# Nanobody design against an Alphaproteobacteria VOC family protein

Target, a VOC family protein from Alphaproteobacteria: MTAGLGRLILYTHRLEATAAFYSRYFGYEVHRQDGDRIVELRPPASGAVLMLHPAAKGQRQGQSLVKLVFDVKDVEAFCAAAKADGLTFGPIHKAEGYLFANAKDPSGNSISVSSRAFAQGSEKAG

Starting nanobody, numbered sequentially along the chain like the target: EVQLVESGGGLVQAGGFLRLSCELRGSISSTGYMAWFRQAPGKEREFVAGMGMRTHYAEFVKGRFTISRDNAKSTVYLQMSSLKPEDTAIYFCARLNAASTTFKAESFDYWGRGTQVTVSS

All structures and binding outcomes were computed from modelled complexes, and none was measured.

## A to G at position 98

Substituting A to G at position 98, in the binder's CDR3, left predicted binding about the same. Neither version could be placed reliably on the target, so there were no contacts to compare. The starting design remained the incumbent.

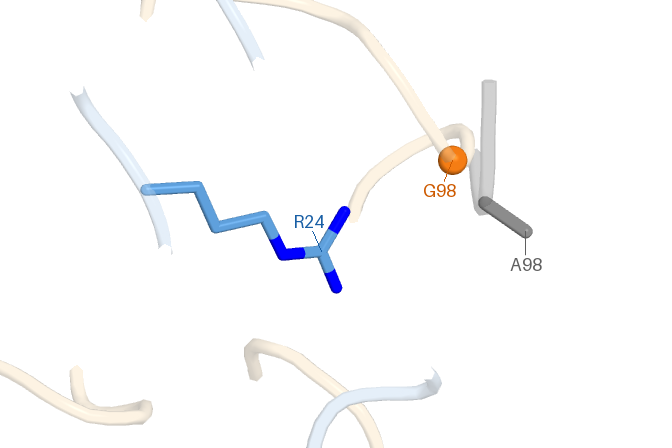
A to G at position 98 near target R24, with the old binder overlaid on the new pose (old side chain gray, new orange, target blue). Each close-up shows one of several predicted models, with close polar atoms joined by dashes; only those that persist from model to model count as bonds in the text.

## A to S at position 98

A to S at position 98 made no appreciable difference to predicted binding. Adding a hydroxyl left the binding mode as uncertain as removing the methyl had, and the incumbent stayed.

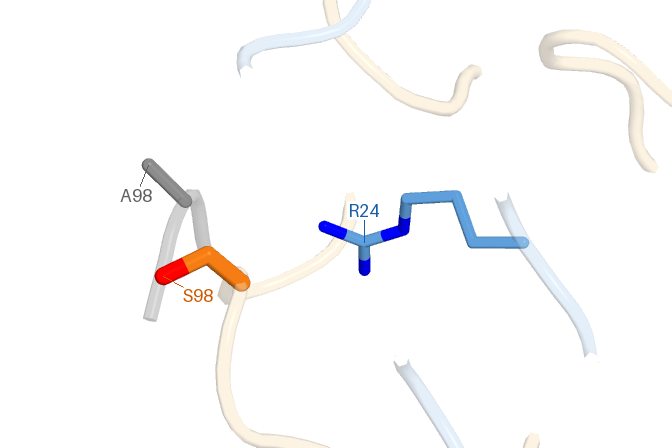
A to S at position 98 near target R24, with the old binder overlaid on the new pose.

## T to E at position 101

The candidate with T to E at position 101, in CDR3, was predicted to bind better. A credible pose emerged, in which binder E101 formed a salt bridge with target R14 and rested against target A17. Glutamate's charge and reach probably gave the loop an anchor that threonine could not supply. This candidate became the incumbent.

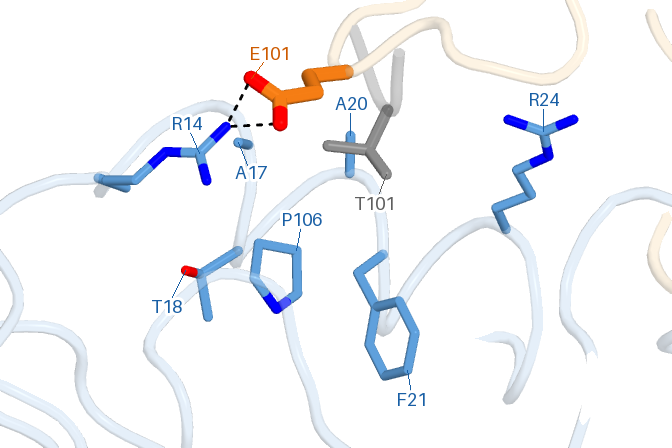
T to E at position 101, with target residues including R14, A17 and A20.

## M to I at position 53

With M to I at position 53, in CDR2, the nanobody was predicted to bind far worse. Binder M53 had nestled among target Y25, F78, A81, A82 and D85, with its backbone hydrogen-bonded to D85. Isoleucine left no dependable pose. This largely hydrophobic patch may need methionine's long, flexible chain, which a shorter, branched one cannot mimic. M53 was retained.

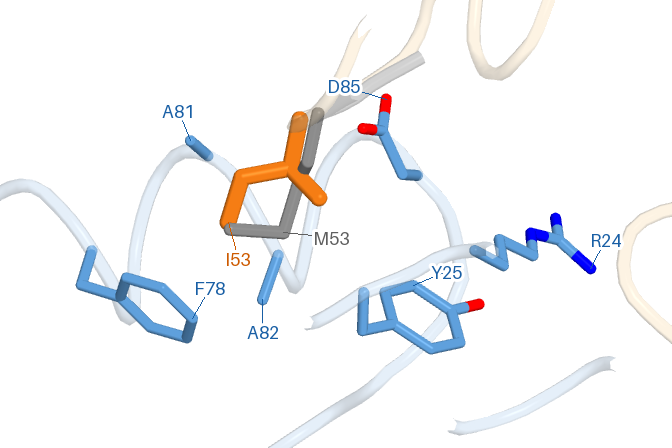
M to I at position 53, with target Y25, F78, A81, A82 and D85.

## R to W at position 54

R to W at position 54, in CDR2, produced a candidate predicted to bind far better. Arginine had lain against target F26 and G27. Tryptophan kept those contacts, extended the packing to target Y25 and P44, and hydrogen-bonded to the Y25 backbone. The indole probably suited this surface by combining a broad nonpolar face with a hydrogen-bond donor. W54 joined E101 in the incumbent.

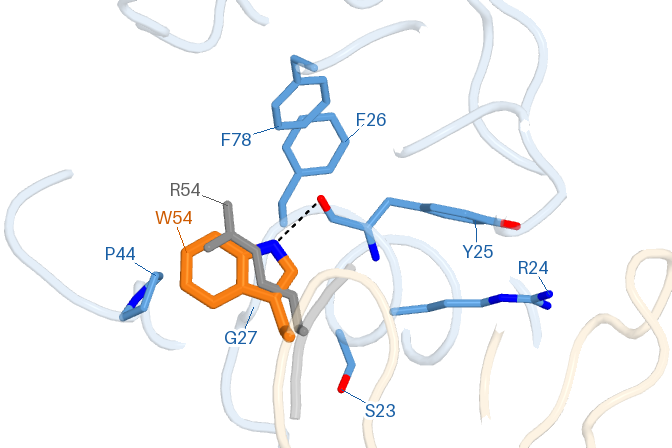
R to W at position 54, with target Y25, F26, G27 and P44.

## S to A at position 100 and D to A at position 109

The candidate combining S to A at position 100 with D to A at position 109, both in CDR3, was predicted to bind better. The contacts did not explain the gain: binder position 100 made a backbone hydrogen bond to target R24 before and after, and position 109 had no lasting contact in either form. Both substitutions were carried forward, though neither could be credited alone.

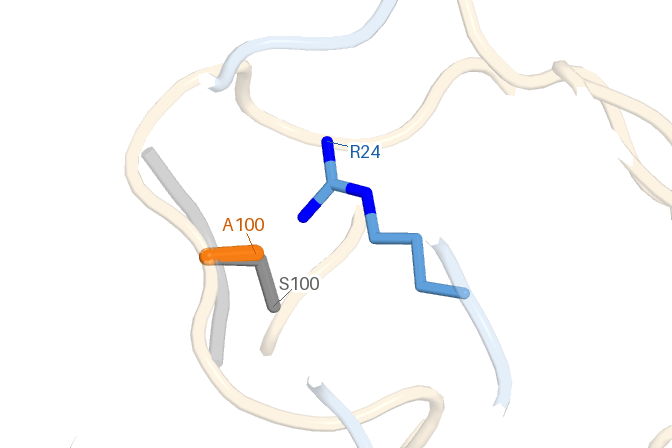
S to A at position 100, beside target R24.

## F to W at position 103

After F to W at position 103, in CDR3, the design was predicted to bind worse. Phenylalanine had leaned on target R24, while tryptophan reached both R24 and target S23. The wider contact brought no benefit, perhaps because the larger ring fitted less comfortably against the helix. The incumbent kept F103.

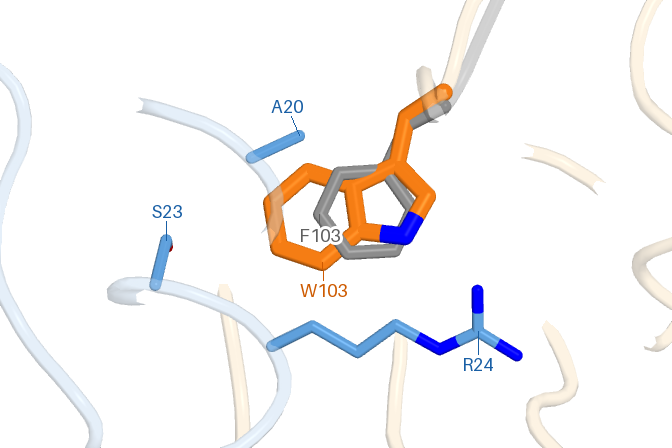
F to W at position 103, with target A20, S23 and R24.

## W to R at position 54 and A to S at position 100

Reverting W to R at position 54 and A to S at position 100 gave a candidate predicted to bind far worse. Binder W54 had covered target Y25, F26, G27 and P44, and the binder's A100 backbone had bonded to target R24; now the complex had no well-defined arrangement. Tryptophan's earlier gain made its loss the likelier cause, although this pair did not separate the effects. The incumbent stood.

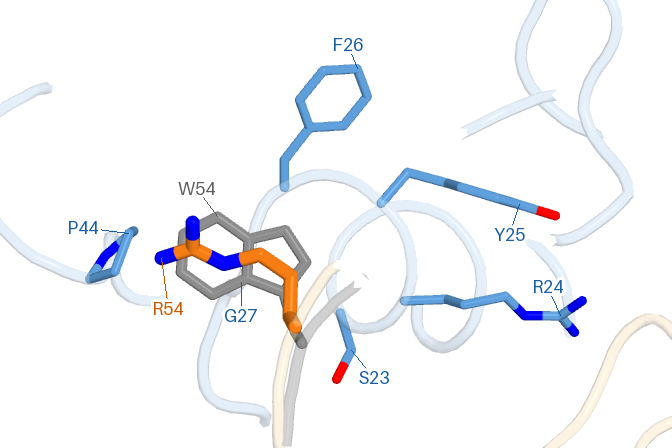
W to R at position 54, with target Y25, F26, G27 and P44.

## F to Y at position 103

The candidate carrying F to Y at position 103 was predicted to bind worse. Tyrosine preserved the packing against target R24 and added a hydrogen bond to its backbone, while binder Y33 gained a backbone hydrogen bond to target D85. These additions did not account for the decline. Since tryptophan had also fared worse, the site may prefer an aromatic ring without polar groups. F103 stayed.

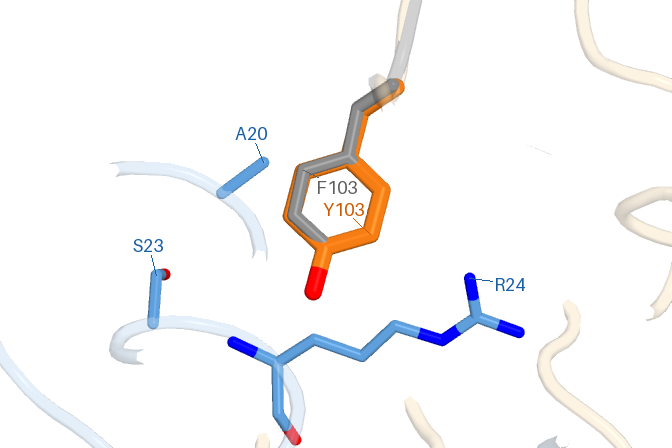
F to Y at position 103, with target A20, S23 and R24.

## A to S at position 98, revisited

On the updated incumbent, A to S at position 98 left predicted binding essentially unchanged. Alanine only grazed target R24 and G86, and serine brushed these and target D85 just as lightly. The position appeared peripheral, and the substitution was not kept.

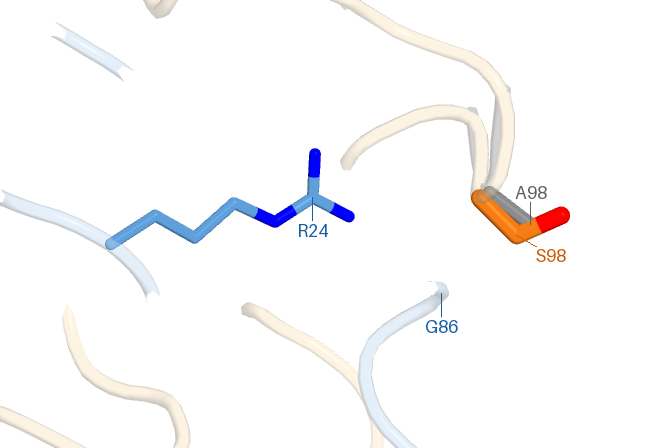
A to S at position 98, with target R24 and G86.

## H to A at position 56 and E to D at position 101

With H to A at position 56 in CDR2 and E to D at position 101 in CDR3, the candidate was predicted to bind far worse. Histidine had packed against target S23 and hydrogen-bonded to its side chain and backbone, whereas alanine made no persistent contact. Aspartate kept the salt bridge to target R14 and touched target A17.

Elsewhere, binder M53 lost its packing against target D85, and binder K104 lost its salt bridge to target E16. Removing histidine was a plausible cause, but the shorter acid might also have shifted CDR3. Neither substitution was adopted.

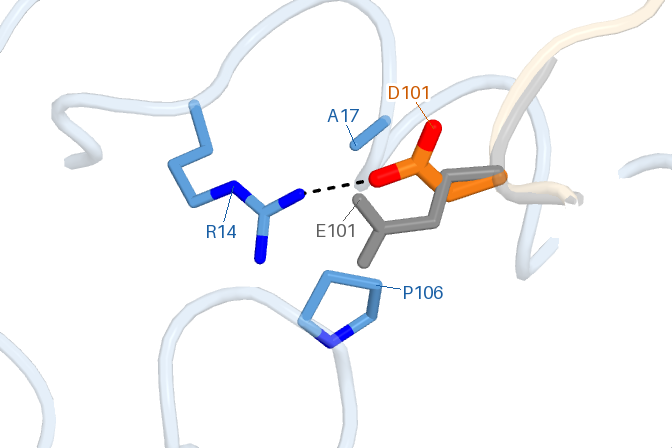
E to D at position 101, with target R14, A17 and P106.

## G to R at position 52

G to R at position 52, in CDR2, yielded a design predicted to bind far worse. Glycine had only skimmed target D85, while arginine packed against it and formed a salt bridge. However, neighbouring binder M53 lost its packing against target Y25 and D85 and its backbone hydrogen bond to D85. The bulky side chain apparently won its salt bridge by unseating a more valuable anchor. G52 was retained.

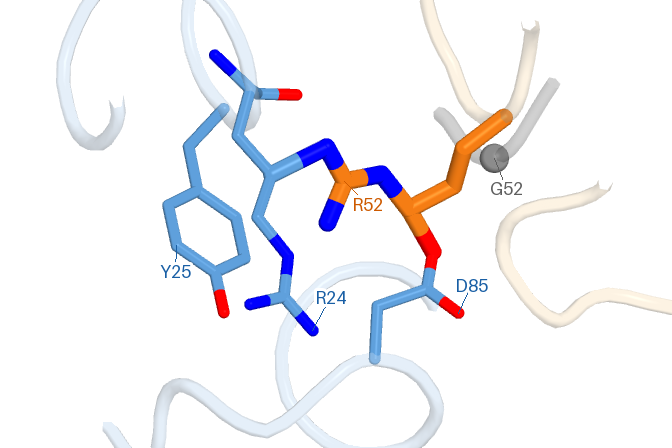
G to R at position 52, with target R24, Y25 and D85.

## L to Y at position 96

The nanobody with L to Y at position 96, in CDR3, was predicted to bind far worse. Both side chains lay against target R24, and tyrosine added a hydrogen bond to it, but the salt bridge between binder K104 and target E16 disappeared. Accommodating the ring may have displaced the rest of the loop. The incumbent was unchanged.

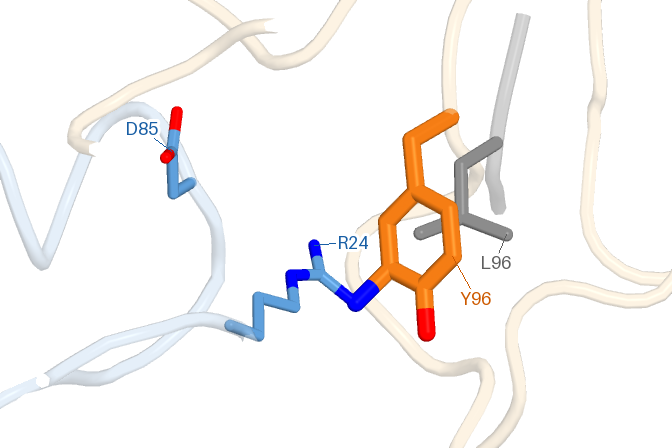
L to Y at position 96, with target R24 and D85.

## Y to R at position 33

Substituting Y to R at position 33, in CDR1, gave a candidate predicted to bind far worse. Tyrosine had made only glancing contact with target D85, yet with arginine no reliable pose remained. So faint a contact could not explain the loss; the ring may instead have supported the binder's own loops. Y33 stayed.

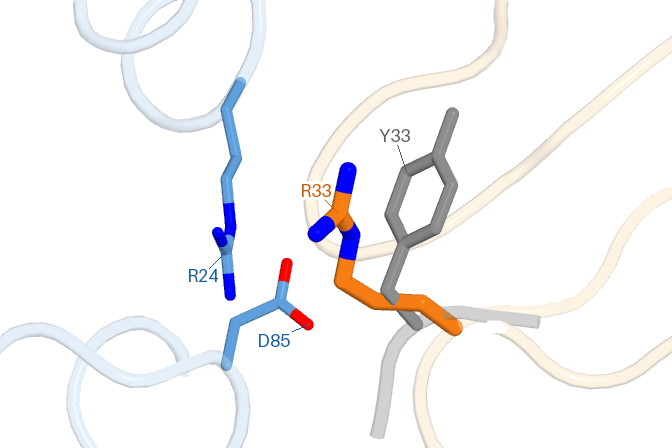
Y to R at position 33, with target R24 and D85.

## E to G at position 101 and F to V at position 103

The candidate pairing E to G at position 101 with F to V at position 103 was predicted to bind far worse. Glycine gave up the salt bridge to target R14 and merely brushed target A20. Valine lost phenylalanine's packing against target R24 and found no stable replacement. Both losses probably mattered, though their shares were unresolved, and the incumbent was kept.

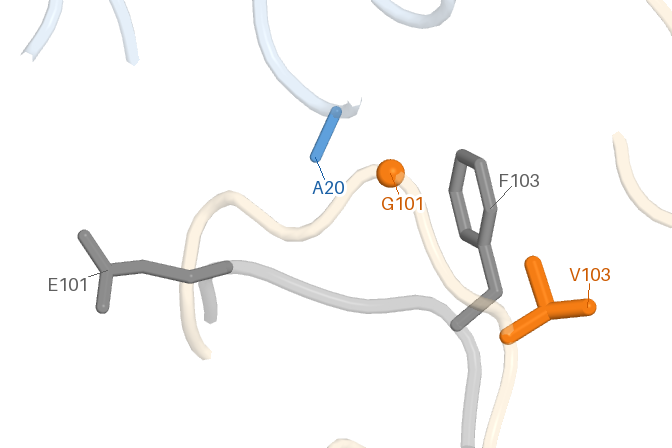
E to G at position 101 and F to V at position 103, with target A20 and the old binder overlaid on the new pose.

## The best design and what the predictions favored

The best design carried R to W at position 54, S to A at position 100, T to E at position 101 and D to A at position 109. It was predicted to bind far better than the start, with a confidently modelled interface.

Final sequence: EVQLVESGGGLVQAGGFLRLSCELRGSISSTGYMAWFRQAPGKEREFVAGMGMWTHYAEFVKGRFTISRDNAKSTVYLQMSSLKPEDTAIYFCARLNAAAETFKAESFAYWGRGTQVTVSS

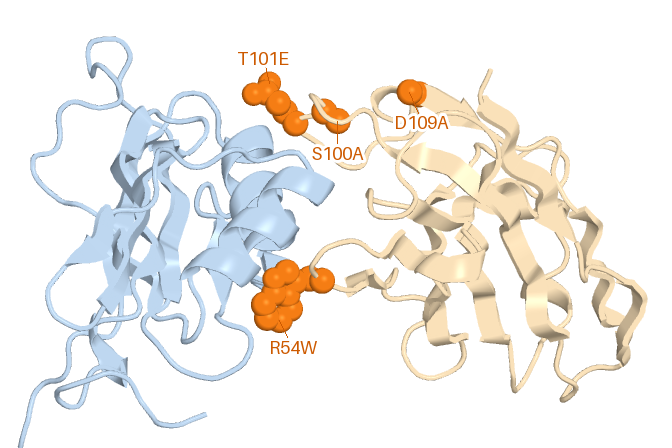
The final complex, with the target pale blue, the binder pale orange and side chains that differ from the start as orange spheres.

In CDR2, the predictions favored a flexible hydrophobic methionine at position 53, against target Y25 and the helix bearing F78, and a broad aromatic hydrogen-bond donor at 54, across target Y25 to G27 and P44. Binder H56 supplied hydrogen bonds to target S23, although it was never varied alone.

In CDR3, they favored glutamate at 101 facing target R14, with leucine at 96 and phenylalanine at 103 against target R24. The binder's A100 backbone also held R24, while binder T102 and K104 met target E16 through packing and opposite charge, respectively. Position 98 tolerated the small residues tried.

The predictions argued against isoleucine at binder position 53, arginine at 33, 52 or 54, and larger aromatics at 96 or 103. A new hydrogen bond or salt bridge did not by itself improve modelled binding, and candidates that disturbed the contacts of binder M53 or K104 fared far worse.